# Mutating a nanobody at its interface with a DUF4160 protein

The starting design was a 123-residue nanobody, modelled against a helical face and the neighboring loops of a DUF4160 domain-containing protein from Cyanobacteriota.

Target sequence: MPILLRDKNLRVLVNPGDHDPLHVHVISSEFEVKIDISGDEACVLEKGQKHQNTTNAKHTRVALALCQANLQYLKTEARKYYV

Starting nanobody: QVQLVESGGGLVQAGGSLRLSCTASGRTSGIILMAWFRQAPGKERDRVSAILWDYDGAWYHDSVKGRFTISRDNAKNTVYLQMNSLKPEDTAVYYCAAIRINPDNENRVRQYWGQGTQVTVSS

Folding the sequences together gives this model.
Amino acid sequence: MPILLRDKNLRVLVNPGDHDPLHVHVISSEFEVKIDISGDEACVLEKGQKHQNTTNAKHTRVALALCQANLQYLKTEARKYYV
Amino acid sequence: QVQLVESGGGLVQAGGSLRLSCTASGRTSGIILMAWFRQAPGKERDRVSAILWDYDGAWYHDSVKGRFTISRDNAKNTVYLQMNSLKPEDTAVYYCAAIRINPDNENRVRQYWGQGTQVTVSS
Repeated sequence: MPILLRDKNLRVLVNPGDHDPLHVHVISSEFEVKIDISGDEACVLEKGQKHQNTTNAKHTRVALALCQANLQYLKTEARKYYV
Repeated sequence: QVQLVESGGGLVQAGGSLRLSCTASGRTSGIILMAWFRQAPGKERDRVSAILWDYDGAWYHDSVKGRFTISRDNAKNTVYLQMNSLKPEDTAVYYCAAIRINPDNENRVRQYWGQGTQVTVSS
């Protein structure tokens, strides 16, 4: 999966050929979470309860903040792999 | 509802310094990140720097790294941007942004914007 953004031990990745909605994976050694970036506000992708594999709300908040702060960049770069 | 008020902009000579401040008011519980963006005439609004609110973490656009420093004072709900070694290409309107999580739905965030403060760097 291409890396779109790094921040310390966090990586934001896109999976080529994934299905809508447009989303990214925020991954560290401790968690992975899918974030829906298709709209104007980032949100945890709620498709299947198993997508939420983080152990605490702190990691989810950091992932949401990182994606929201970079939303337009992530939309632009991630779309390149959805086409 | 979050209101953001920027201050500290102005006219400065190249090589000079400015310190921007942004104070959040209203429903500030749930702010998880604050950021500075800038927009030059005819360009898109770009992220300059961001800082996590309750955790350690800050990052910078490559063009300002080493020259700009973001910091925060949580007791005052205020974020700062210390801008040193200013260049004419730093000329822009600088916007404060806050990212707030909803405590009742931690799967979602909202981003709020200030009105902006002009920074002009003359050579």

Both chains are numbered sequentially, without an antibody numbering scheme. All structures were predicted, and each effect came from comparing modelled interfaces, so nothing here was measured.

The nanobody lay across the target's helical stretch from K58 to N70. In CDR1, I32 packed on target R61 and A65, and L33 on A65 and A69. In CDR2, Y55 reached target K58, R61 and V62, while W59 rested on D7 and L66. Framework R47 hydrogen-bonded to target N70.

CDR3 covered the helix with I99, I101, V109 and Q111, and its E106 formed a salt bridge with target R61. It also followed the target's E41–V44 loop, where binder N107 paired its backbone with V44 and R110 formed a salt bridge with E41. Each trial was built on, and compared with, the best design so far, called the template.

## Trial 1: R110H

The predicted effect of R110H in CDR3 was neutral, and the template was retained. Arginine had formed a salt bridge with target E41, whereas histidine hydrogen-bonded to it and kept the packing. Binder R47 also gained a hydrogen bond to the backbone of target A69. A full positive charge at position 110 therefore seemed dispensable.

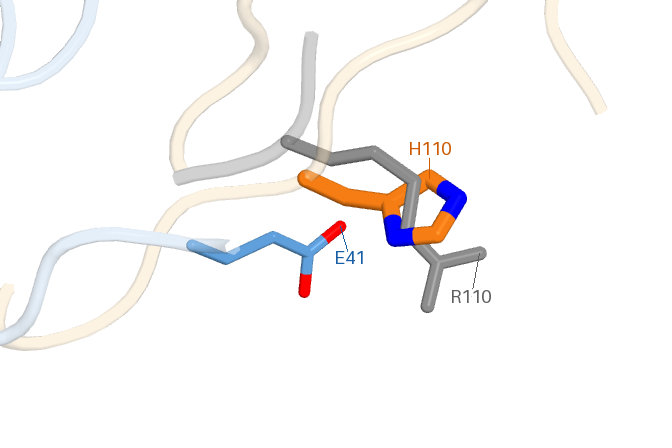
R110H beside target E41, with the old side chain in gray, the new one in orange and the target residue in blue. Dashes in these pictures mark polar contacts in a single prediction; the text counts only contacts that most of the models share.

## Trial 2: I99V

I99V in CDR3 was predicted to stabilize the complex and became the template. Isoleucine had packed on target Q68 and A69, while the shorter valine reached only Q68. Around it, binder L33 shifted from target A65 to Q68, R47 gained packing and a hydrogen bond at A69, and V109 lost its contact with Q68. Removing a methyl group may have let these neighbors settle more comfortably on the helix.

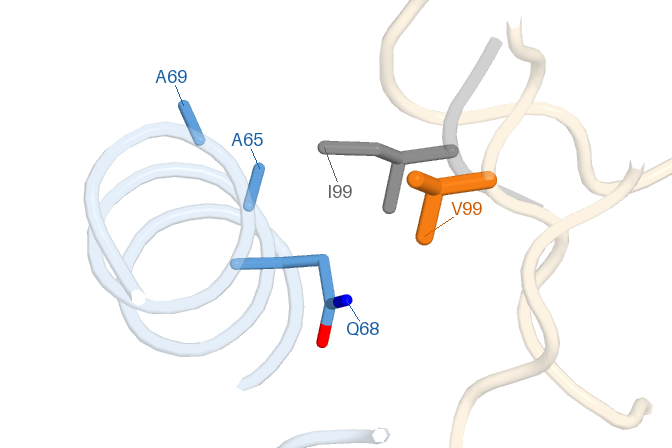
I99V with target A65, Q68 and A69.

## Trial 3: A50R

A50R in CDR2 was computed to be strongly unfavorable and was discarded. Alanine had only grazed target A69, and with arginine the nanobody could not be placed reliably. There was probably no room for a long, charged side chain so close to the helix.

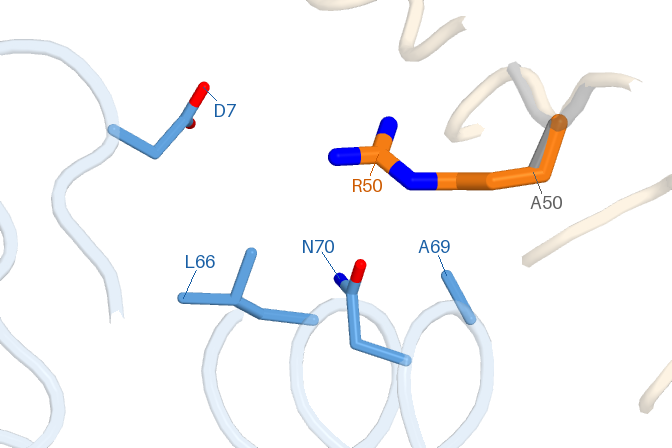
A50R laid onto the earlier design's pose, with target D7, L66, A69 and N70.

## Trial 4: Y55N

Y55N in CDR2 left the predicted stability about the same, so tyrosine stayed. In this template the ring packed on target V62, which asparagine hardly reached. That hydrophobic contact apparently contributed little.

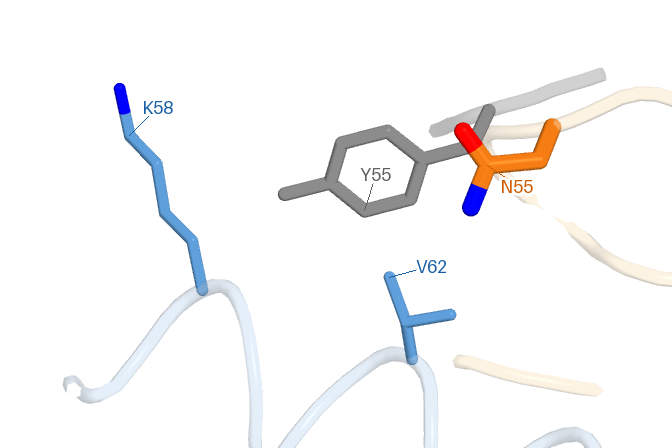
Y55N with target K58 and V62.

## Trial 5: R108G

For R108G in CDR3, the computed effect was negligible, and the mutation was not kept. Arginine had packed on target C43, while glycine only skimmed A42, C43 and L64. Next door, binder V109 gained a backbone hydrogen bond with target A42 and packing on A42 and Q68. A closer fit of the loop may have made up for the missing side chain.

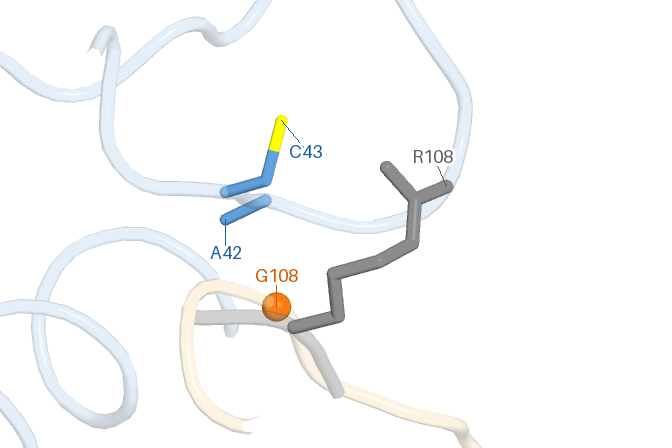
R108G with target A42 and C43.

## Trial 6: R110Y

R110Y was predicted to destabilize the complex severely, and the template stood. Arginine made only marginal contact with target E41 in this template, yet the tyrosine variant had no dependable binding pose. Losing so weak a contact does not explain the result. Since histidine had been tolerated, the larger ring may have fitted poorly beside the target loop.

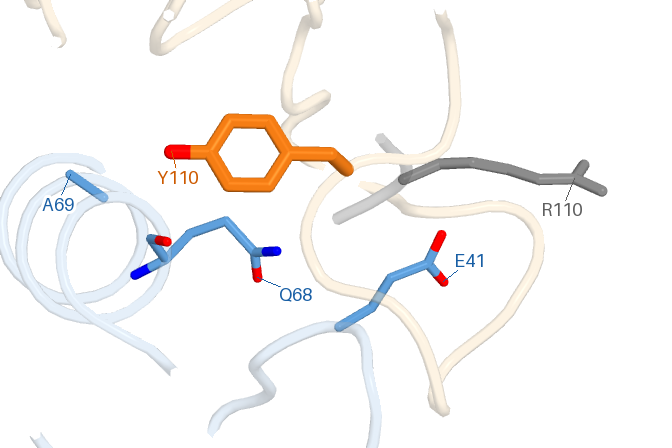
R110Y laid onto the earlier design's pose, with target E41, Q68 and A69.

## Trial 7: N102S and Q111V

Together, N102S and Q111V in CDR3 had a positive predicted effect, and both entered the template. Position 102 made no persistent target contact before or after. At 111, valine gave up glutamine's hydrogen bond to target Q68 but preserved the backbone hydrogen bond to E41. Binder V109 gained backbone pairing and packing with target A42.

Valine favors an extended backbone, which could help CDR3 lie along the target loop. Neither mutation was tested alone, however, so the credit belongs to the pair.

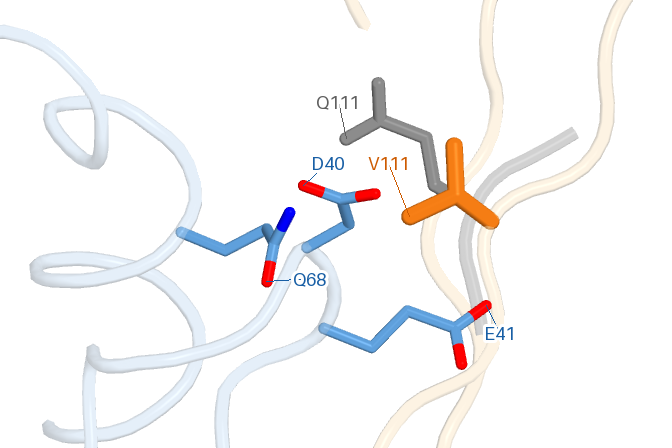
Q111V with target D40, E41 and Q68.

## Trial 8: L33G

L33G in CDR1 was computed to be favorable and was carried forward. Leucine had packed on target Q68 and A69, whereas glycine made no lasting contact. The framework became more involved, with binder F37 packing on target A69 and R47 on N70 and Y73. In exchange, binder I32 lost target L64, W59 lost A69, and R47 lost its hydrogen bond to the A69 backbone.

Leucine may have been acting as a spacer, making contacts of its own while holding the framework off the helix.

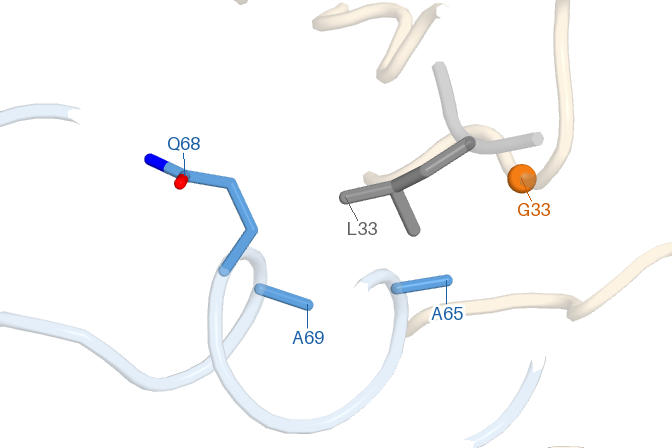
L33G with target A65, Q68 and A69.

## Trial 9: G57L

G57L in CDR2 made no appreciable predicted difference and was left out. Glycine had brushed target K8, and leucine made similarly faint contact with D7 and L10. Binder Y55, which by now hydrogen-bonded to target D7 and packed on L10, exchanged those interactions for packing on K58 and a hydrogen bond to H59. This edge of the interface seemed to accept either arrangement.

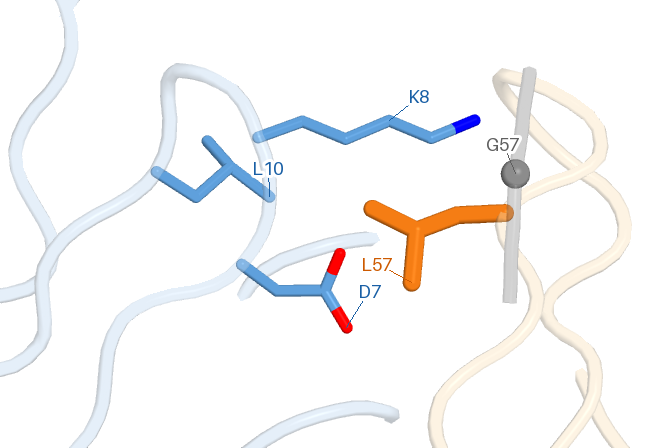
G57L with target D7, K8 and L10.

## Trial 10: V111Y

The predicted effect of V111Y in CDR3 was strongly negative, so valine remained. Valine had packed on target Q68 while its backbone hydrogen-bonded to E41. With tyrosine, no convincing pose emerged. Both glutamine and valine had fitted here, which suggests that the space between the target's loop and helix was too tight for a bulky ring.

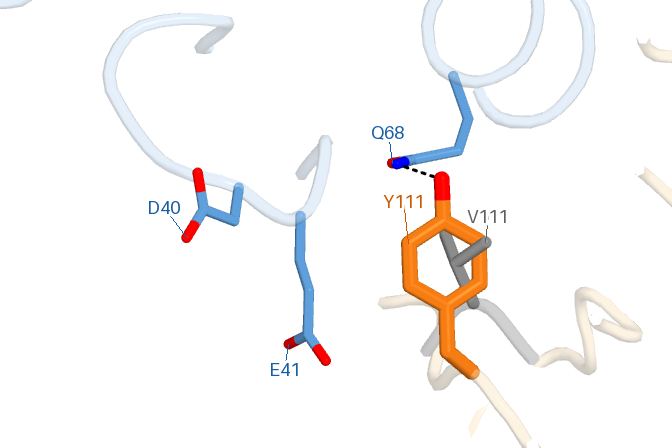
V111Y with target D40, E41 and Q68.

## Trial 11: V99I

V99I, which restored the original residue, was predicted to stabilize the complex and was adopted. Valine touched only target Q68, while isoleucine spanned A65, Q68 and A69.

The opposite swap had been favored in trial 2, but the template had since acquired N102S, Q111V and L33G. The last of these is the likeliest explanation, because binder L33 had occupied the same patch of helix. With leucine gone, isoleucine's extra methyl group could probably fill space without crowding.

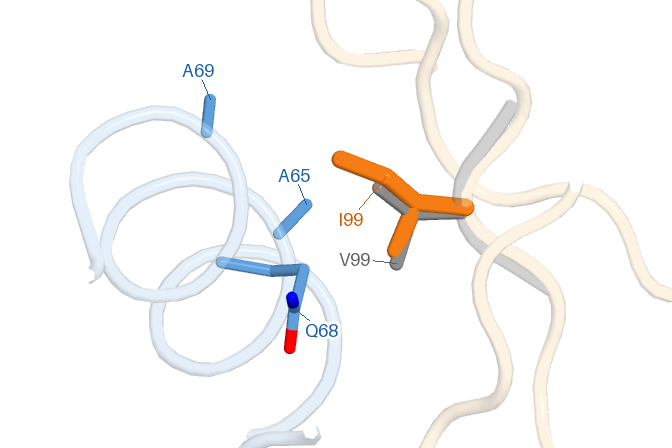
V99I with target A65, Q68 and A69.

## Trial 12: I99G and R108K

The CDR3 pair I99G and R108K was computed to be highly unfavorable, and neither was kept. Glycine lost isoleucine's packing on target A65, Q68 and A69, while lysine touched C43 as arginine had. Binder V111 gained packing on target E41, but F37 lost A69, R47 lost Y73 and D54 lost K58.

Stripping the hydrophobic side chain from position 99 is the more plausible cause, since position 108 had earlier tolerated even glycine. The trial did not separate the two mutations, though.

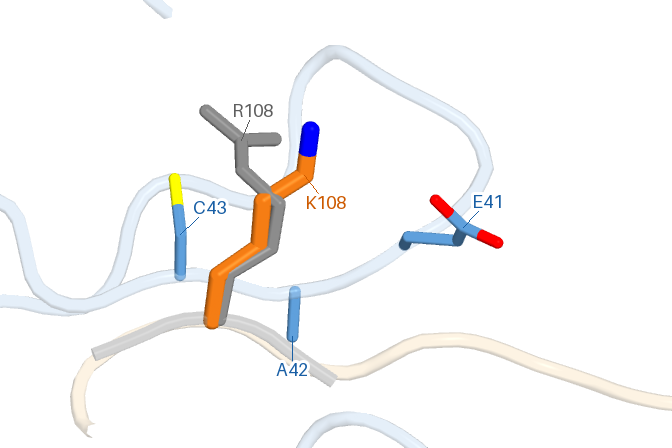
R108K with target E41, A42 and C43.

## Trial 13: L52M

With L52M in CDR2, predicted stability was essentially unchanged, and leucine was retained. Both side chains packed on target A65 and L66. This nonpolar patch appeared to accept either a branched or a flexible hydrophobic residue of similar size.

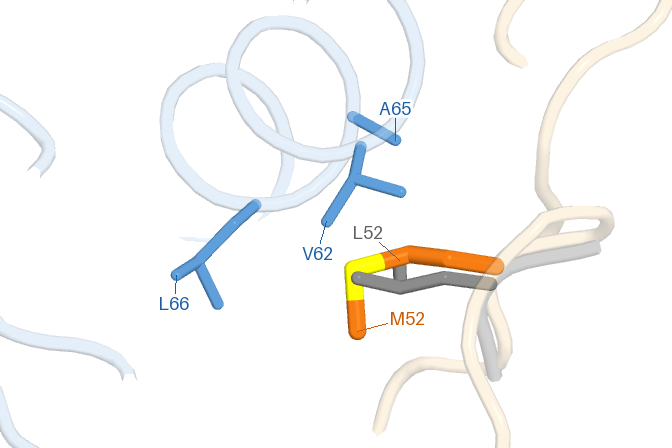
L52M with target V62, A65 and L66.

## Trial 14: D54G

D54G in CDR2 was computed to be neutral and did not replace the template. Aspartate had packed on target K58 and formed a salt bridge with R61, whereas glycine merely grazed K58 and V62. Exposed salt bridges often yield little net benefit because water competes for both charges, and that may have applied here.

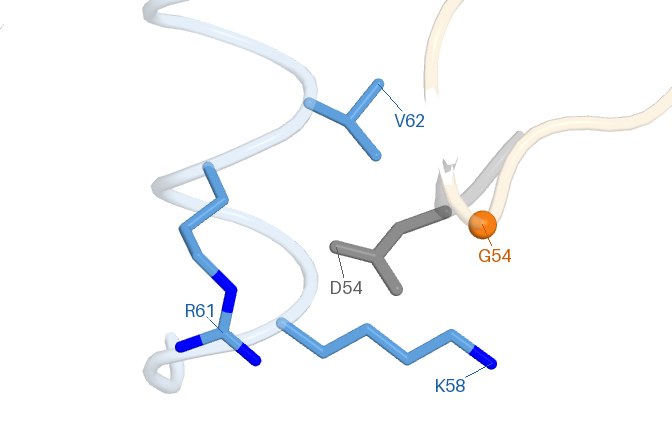
D54G with target K58, R61 and V62.

## Trial 15: E106M

E106M in CDR3 had little predicted effect, so glutamate stayed. Its initial salt bridge with target R61 was absent from this template, and both glutamate and methionine made only glancing contact with target L64. The position was probably too peripheral by then for its chemistry to matter.

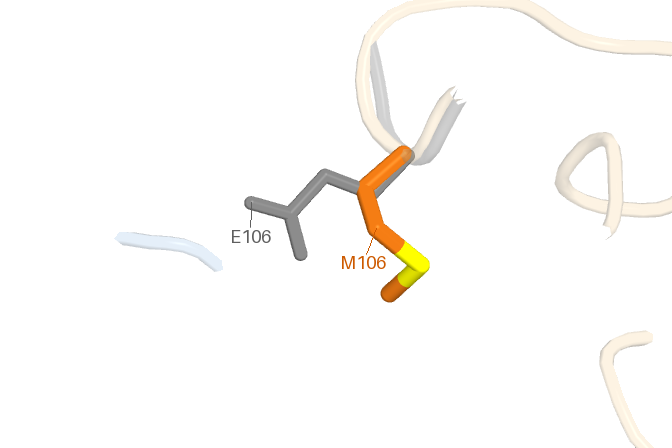
E106M, with no target residue close enough to be drawn.

## Trial 16: D54E and N107Y

Combining D54E in CDR2 with N107Y in CDR3 was predicted neither to stabilize nor to destabilize the complex, and the template was kept. Glutamate preserved the packing on target K58 and the salt bridge with R61, and added packing on R61. Tyrosine, like asparagine, packed on target V44 and paired with its backbone. That pairing needs no particular side chain, which may explain why it survived.

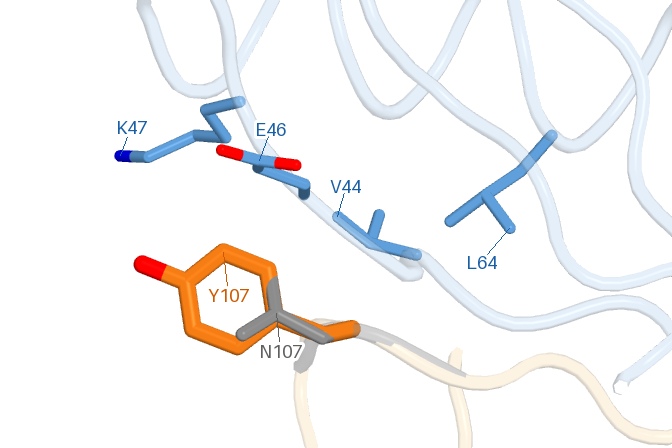
N107Y with target V44, E46, K47 and L64.

## The final design and what the target favors

The best design overall came from trial 11 and carried L33G, N102S and Q111V, with position 99 back at isoleucine. It was computed to be far more favorable than the start, and its interface was predicted with confidence.

Final nanobody: QVQLVESGGGLVQAGGSLRLSCTASGRTSGIIGMAWFRQAPGKERDRVSAILWDYDGAWYHDSVKGRFTISRDNAKNTVYLQMNSLKPEDTAVYYCAAIRISPDNENRVRVYWGQGTQVTVSS

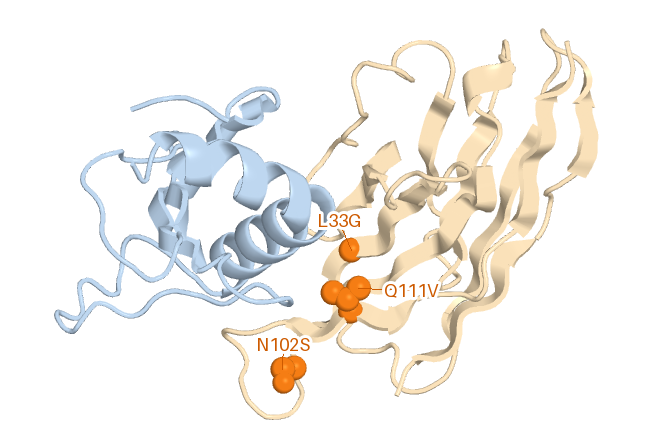
The final complex, with the target in pale blue, the binder in pale orange and the side chains that differ from the start as orange spheres.

The predictions favored close hydrophobic coverage of the target helix around A65, Q68 and A69. That meant isoleucine at binder position 99 once 33 was glycine, with I32 and leucine or methionine at 52 alongside. Framework F37 and R47 extended the coverage to target A69, N70 and Y73.

Along the target loop, the favored design relied on backbone hydrogen bonds from binder N107, V109 and V111 to V44, A42 and E41, respectively. Compact valine suited position 111, in company with S102, and position 110 accepted arginine or histidine. Binder positions 54, 55, 57, 106 and 108 tolerated the single changes tried, and the salt bridges appeared replaceable.

The predictions argued against arginine at 50, tyrosine at 110 or 111, and probably glycine at 99. Overall, they favored a binder that fills the space over the helix without crowding it and keeps its CDR3 backbone close to the target loop.